Nanobody substitutions at a mixed polar and hydrophobic site

How can one binder satisfy both an acidic, polar loop and a neighbouring hydrophobic patch? Polar groups need partners to replace the water they lose, while nonpolar groups need a close fit. A nanobody meets both demands at this site on a DUF1292 domain-containing protein from Clostridia. All structures and outcomes here are computed predictions, and real binding may differ.

Target sequence: MKYITVTMDNGKQEKLEILERIDIANKHYVIVAPEDSNLAYAYRVTVKGKFEEYESVGAGKEFDAVLKKYNELVANS

Starting nanobody: QLQLVESGGGLVQAGGSMRLSCAASRNAGIRSMGWHRQAPGKQRELVAKILGSKTNYADSVKGRFTISRDNTKNTVYLQMNSLKVEDTAVYYCAAKVPLRSGYYWGQGTQVTVSS

This is the structural model for those sequences.
Amino acid sequence: MKYITVTMDNGKQEKLEILERIDIANKHYVIVAPEDSNLAYAYRVTVKGKFEEYESVGAGKEFDAVLKKYNELVANS
Amino acid sequence: QLQLVESGGGLVQAGGSMRLSCAASRNAGIRSMGWHRQAPGKQRELVAKILGSKTNYADSVKGRFTISRDNTKNTVYLQMNSLKVEDTAVYYCAAKVPLRSGYYWGQGTQVTVSS
Repeated sequence: MKYITVTMDNGKQEKLEILERIDIANKHYVIVAPEDSNLAYAYRVTVKGKFEEYESVGAGKEFDAVLKKYNELVANS
Repeated sequence: QLQLVESGGGLVQAGGSMRLSCAASRNAGIRSMGWHRQAPGKQRELVAKILGSKTNYADSVKGRFTISRDNTKNTVYLQMNSLKVEDTAVYYCAAKVPLRSGYYWGQGTQVTVSS
């Protein structure tokens, strides 16, 4: 099981399970979810040397594109 | 594909106990798992569900049924005690995956409670 840890706006750290890795053109994303919720989030992934950096995509067209790709992958799995 | 497989159903006398199991074929990011049942001529109804440590039960089974989950095996259980004839139904396992509409369902297992 792979996870990322993010710091939320309230300062609390959350452990989020990576459900899928998604690539759209040259951009890289992860779909993540906490253990205790049916909600999920998308983060943009940037590779910086040995490290991955994660930035929330929030709501909007970028999230909709990631969601569309995720649904295609899940439907075919 | 994600598949849910129920086991443990069968015939039991009223007042008896039975334990149902439901295994997911893989860890697909499942969050909610639970049990629904459908008796002949009736609509399918929620029996119990579990999300993280939170459980929810139908009023008709509170105090008699217990849902539990083993995340290391992607398996949910339903312990059914003090069974009544009214508990006779096909029991279906259900699972919710984030960002997917609807539930994944098992094929069901028959529980028959005889008086």

Each variant is built on the running best, initially the starting nanobody, and compared with it. Substitutions are always in the binder.

1. Problem: S32 in CDR1 hydrogen-bonds to target N38 through both backbone and side chain. What does S32->T do? Solution: It is expected to help greatly, and this variant becomes the running best. T32 makes the same bonds, so its contacts do not explain the gain. Threonine's extra methyl may hold the hydroxyl in a useful orientation.

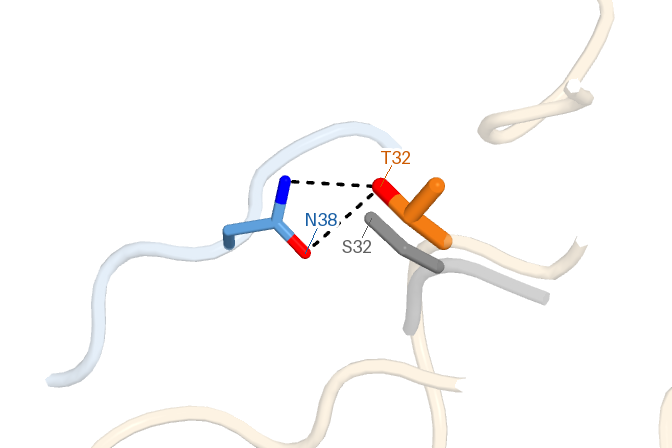
S32->T beside target N38, with the old side chain gray, the new one orange and target residues blue. Only one of the repeated predictions is pictured each time, with dashes for its possible hydrogen bonds; the text goes by what most predictions agree on, which may be fewer bonds.

2. Problem: In CDR3, V97 has no lasting target contact, while R100 hydrogen-bonds to target Y70 and rests against V74. What follows from V97->L with R100->L? Solution: The pair is expected to hurt badly. L97 grazes target V74, and L100 lies against target Y70, N71 and V74. New polar contacts appear elsewhere, but leucine cannot replace arginine's hydrogen bond. That loss may matter, though neither substitution is tested alone.

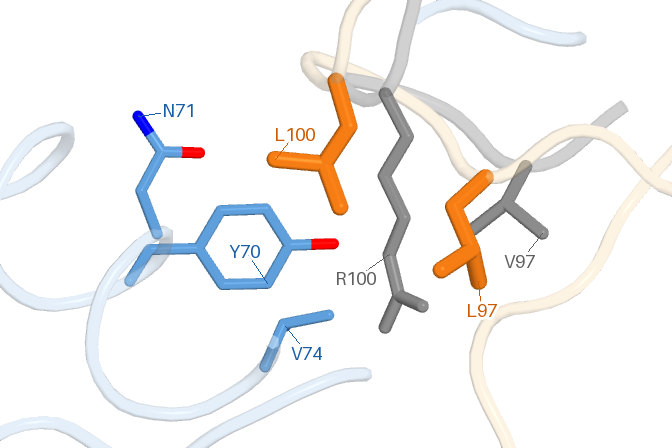
V97->L and R100->L with target Y70, N71 and V74.

3. Problem: L51 in CDR2 sits against target D36 and S37, and P98 in CDR3 against target L19 and N38. How do L51->I and P98->Y fare? Solution: Together they are expected to hurt severely. The nanobody can no longer be placed reliably on the target. Altered branching at 51 or a bulky ring at 98 could spoil the fit.

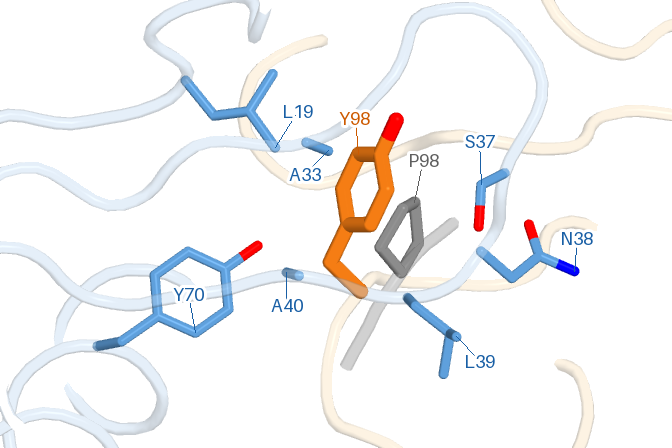
P98->Y amid target residues including L19, N38 and Y70.

4. Problem: L99 in CDR3 nestles among target I31, A40, L67 and Y70. What is the effect of L99->M? Solution: This substitution is expected to hurt. Methionine keeps target A40, L67 and Y70 and reaches Y41 and F63, but leaves I31. Compact, branched leucine probably suits this hydrophobic patch better than a more flexible chain.

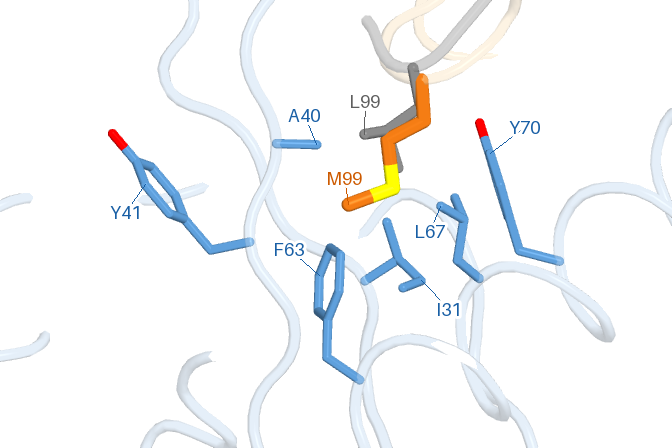
L99->M with target I31, A40, Y41, F63, L67 and Y70.

5. Problem: In CDR1, R26 grazes target S77 and G29 grazes target L19. What happens with R26->G and G29->E? Solution: The combination is expected to hurt greatly. No dependable binding geometry emerges. Glycine at 26 might loosen the loop, or glutamate at 29 might be repelled by the acidic target surface.

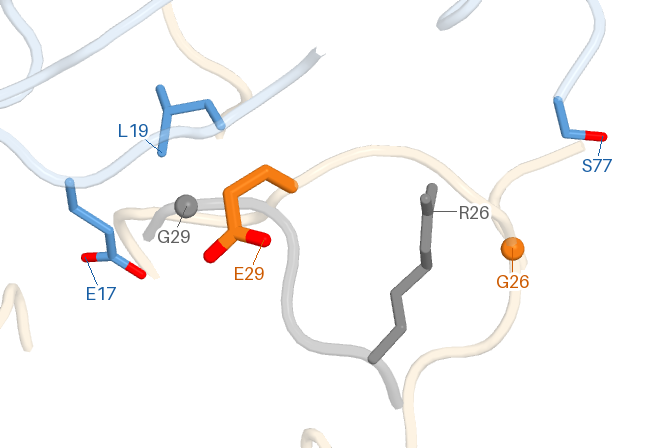
R26->G and G29->E with target E17, L19 and S77.

6. Problem: Binder L51 lies against target loop residues D36 and S37. What does L51->Y change? Solution: Tyrosine is expected to hurt sharply. The modelled complex is too uncertain to assign contacts, but the ring may be too large for the space leucine occupies.

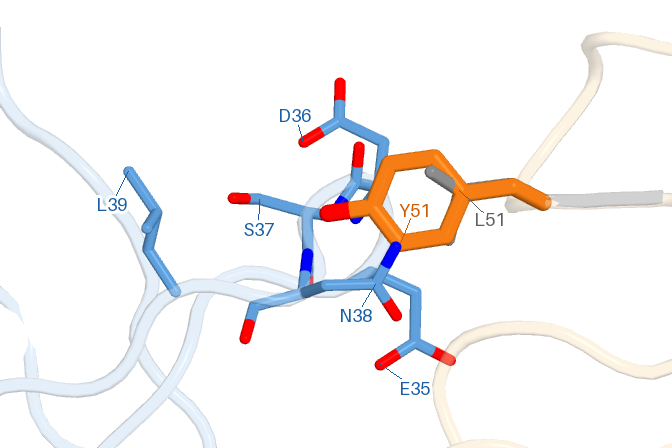
L51->Y laid onto the earlier design's pose, beside target E35 through L39.

7. Problem: In CDR1, R26 only brushes target S77, and A28 has no consistent partner. How do R26->A and A28->P compare? Solution: They are expected to help, and both join T32 in the running best. A26 makes no stable contact, and P28 just reaches target L19. Such sparse contacts explain little. Proline may stiffen the loop, but either substitution could be responsible.

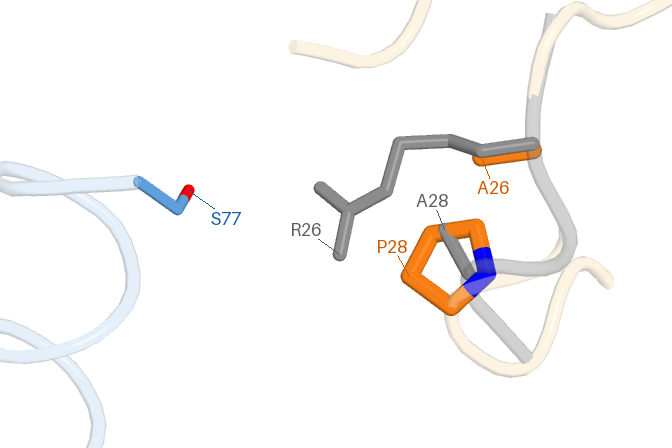
R26->A and A28->P with target S77.

8. Problem: R31 in CDR1 forms a salt bridge with target E17, hydrogen-bonds to the backbone of A33 and P34, and lies along E35, S37 and N38. Binder R100 engages target Y70 and V74. What comes of R31->H with R100->Q? Solution: These substitutions are expected to hurt heavily, leaving the nanobody's placement unresolved. Shorter, mostly neutral histidine probably cannot reproduce the R31 network, although the change at 100 may contribute.

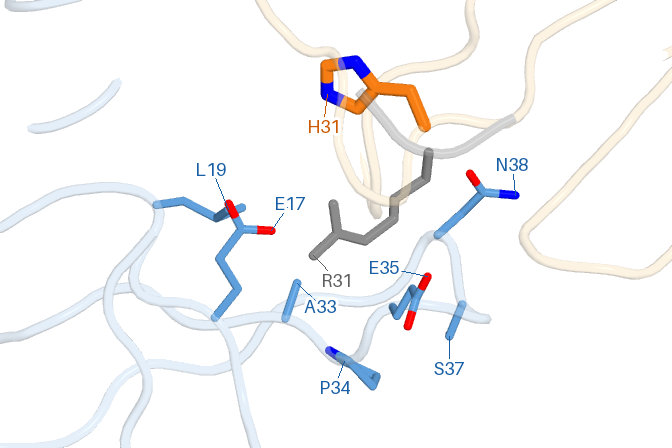
R31->H superimposed on the earlier design's pose, near target E17, A33, P34 and N38.

9. Problem: With A26 and P28 in the binder, L51 still touches target D36 and S37. How does L51->Y fare in this background? Solution: Again it is expected to hurt greatly, and no trustworthy arrangement is predicted. The repeat suggests a local difficulty at 51 that the CDR1 changes do not relieve.

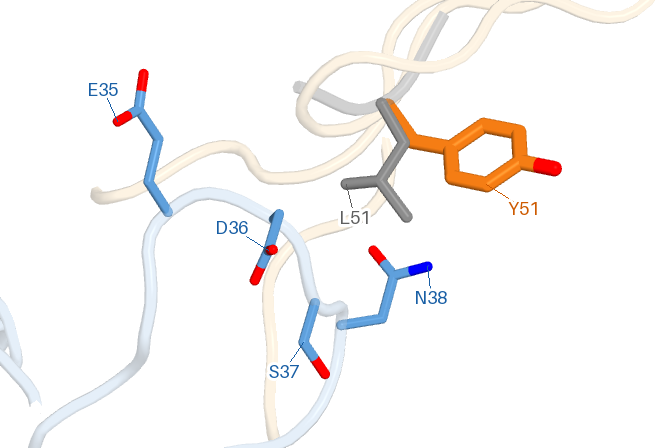
L51->Y overlaid on the earlier design's pose, beside target E35 through N38.

10. Problem: Binder T32 hydrogen-bonds to target N38, while binder R100 bonds to target Y70 and touches V74. What do T32->E and R100->W do? Solution: The pair is expected to hurt badly. E32 retains only the backbone bond to target N38, and W100 finds no steady partner. Losing side-chain hydrogen bonds at either position could account for this.

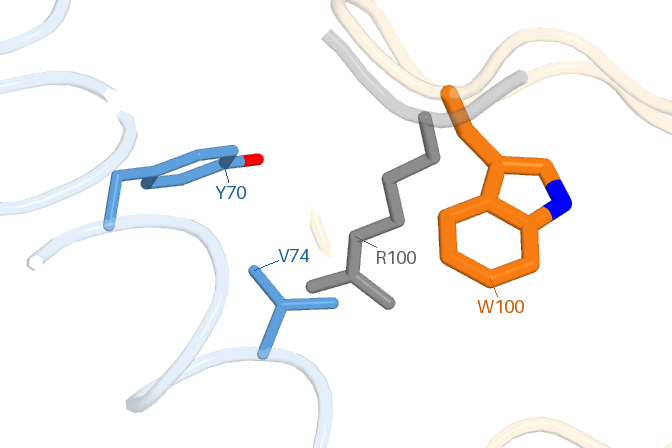
R100->W with target Y70 and V74.

11. Problem: Binder R100 meets a target helix at Y70 and V74. What about R100->Y alone? Solution: By itself, it is expected to hurt severely. Y100 makes no persistent contact with the target. A rigid ring apparently cannot follow the path by which flexible arginine both covers the valine and reaches its hydrogen-bond partner.

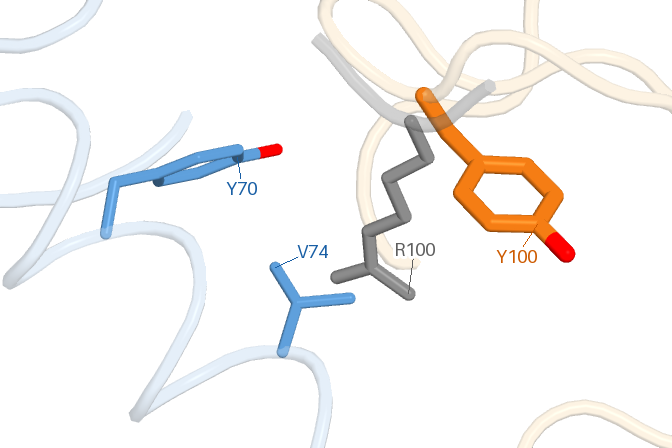
R100->Y with target Y70 and V74.

12. Problem: G29 in CDR1 lightly touches target L19, and G52 in CDR2 skims target E35. What results from G29->T with G52->A? Solution: Together they are expected to hurt greatly. T29 settles against target L19 and A52 against target D36, but binder L51, L99 and R100 lose their respective links to target S37, I31 and Y70. One or both new side chains may nudge the nanobody out of position.

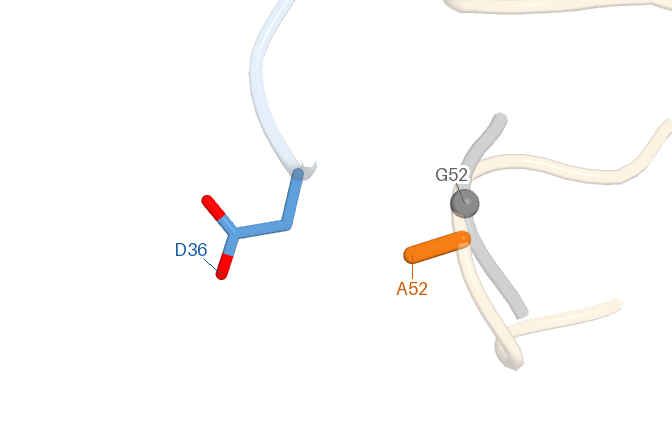
G52->A beside target D36.

13. Problem: Binder G29 brushes target L19, and binder P98 rests on target L19 and N38. How do G29->R and P98->I perform? Solution: They are expected to hurt by a wide margin, and the prediction settles on no clear complex. Position 29 may have little room, or CDR3 may depend on proline's constrained backbone.

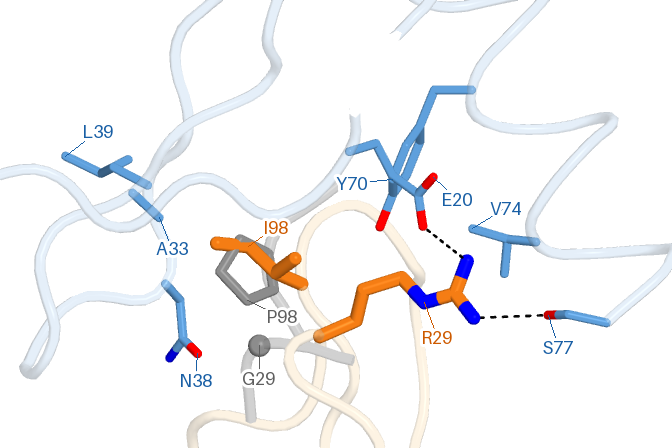
G29->R and P98->I amid target residues including E20, N38 and Y70.

14. Problem: Binder P98 contacts target L19 and N38, and binder R100 contacts target Y70 and V74. What follows from P98->A with R100->Q? Solution: This pairing is expected to hurt. A98 trades proline's packing for a backbone hydrogen bond to target Y70, while Q100 bonds to target N71 and still touches V74. Binder Q1 and P28 gain contacts, but R31 loses its hold on target A33, E35 and S37. The nanobody seems to shift toward the helix at the loop's expense.

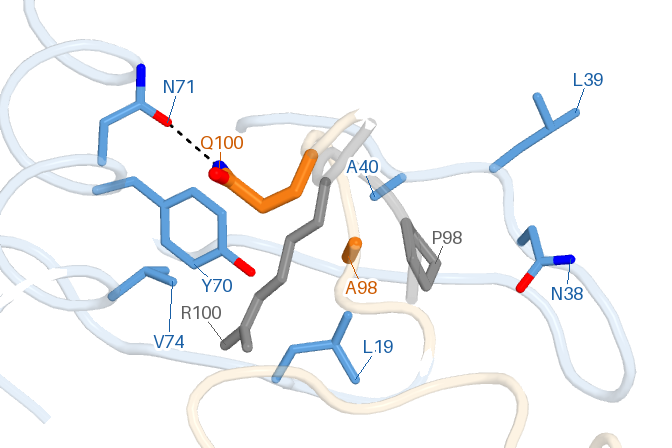
P98->A and R100->Q with target residues including L19, N38, Y70, N71 and V74.

15. Problem: Binder R31 pairs with target E17 and bonds to the backbone of target A33 and P34. What does R31->M do? Solution: Methionine is expected to hurt greatly, with no reliable placement on the target. It offers length without charge or hydrogen-bond donors, which suggests that arginine's guanidinium group is what matters.

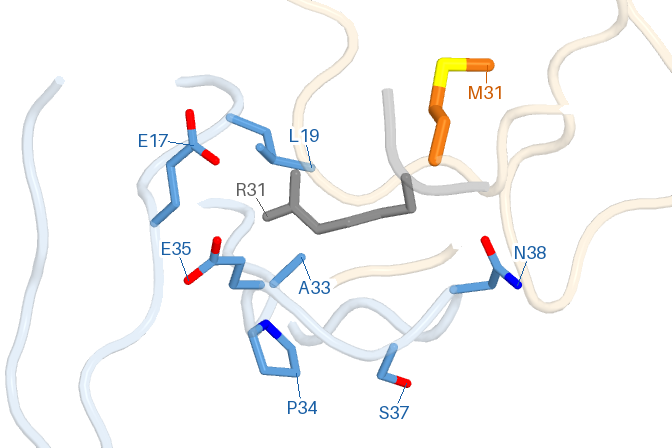
R31->M laid onto the earlier design's pose, near target E17, A33, P34 and N38.

16. Problem: G52 in CDR2 makes only glancing contact with target E35. What is the effect of G52->Y? Solution: It is expected to help, and it enters the running best. Y52 lies against target E35 and D36. Its broad ring probably covers loop surface that glycine leaves exposed.

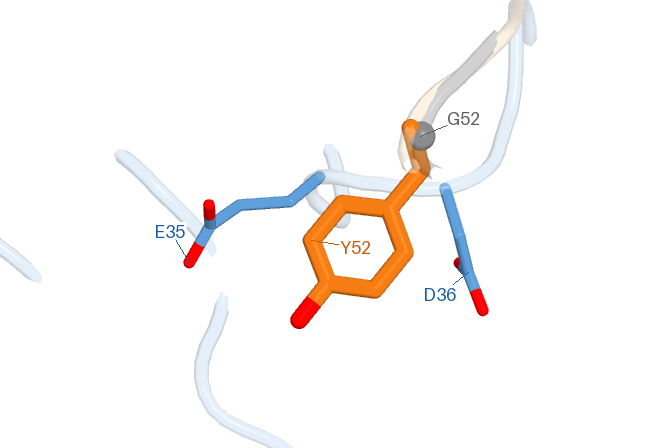
G52->Y beside target E35 and D36.

The best design overall carries R26->A, A28->P, S32->T and G52->Y, and is predicted to be far better than the start.

Its sequence: QLQLVESGGGLVQAGGSMRLSCAASANPGIRTMGWHRQAPGKQRELVAKILYSKTNYADSVKGRFTISRDNTKNTVYLQMNSLKVEDTAVYYCAAKVPLRSGYYWGQGTQVTVSS

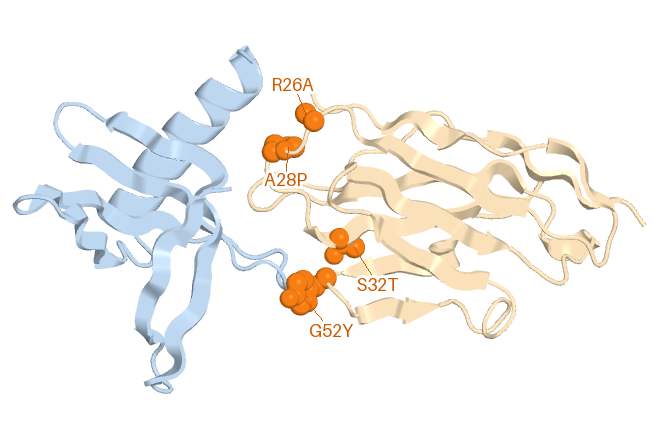
The whole final complex, with the target pale blue, the binder pale orange and side chains that differ from the start as orange spheres.

Along the target's polar loop, the predictions favor arginine at binder position 31, reaching target E17 and the backbone of A33 and P34, and threonine at 32, bonding to target N38. Leucine at 51 and tyrosine at 52 cover target E35 through S37, and binder K96 also touches target N38. On the hydrophobic side, they favor proline at 98 against target L19, leucine at 99 among target I31, A40, L67 and Y70, and arginine at 100 against target Y70 and V74. Alanine at 26 and proline at 28 are favored as a pair.

The predictions disfavor methionine at binder position 31 or 99 and tyrosine at 51 or 100. Keeping binder G29 and P98 looks prudent, although each is replaced only alongside another substitution. Added contacts tend not to pay when they displace the existing hydrogen bonds and packing.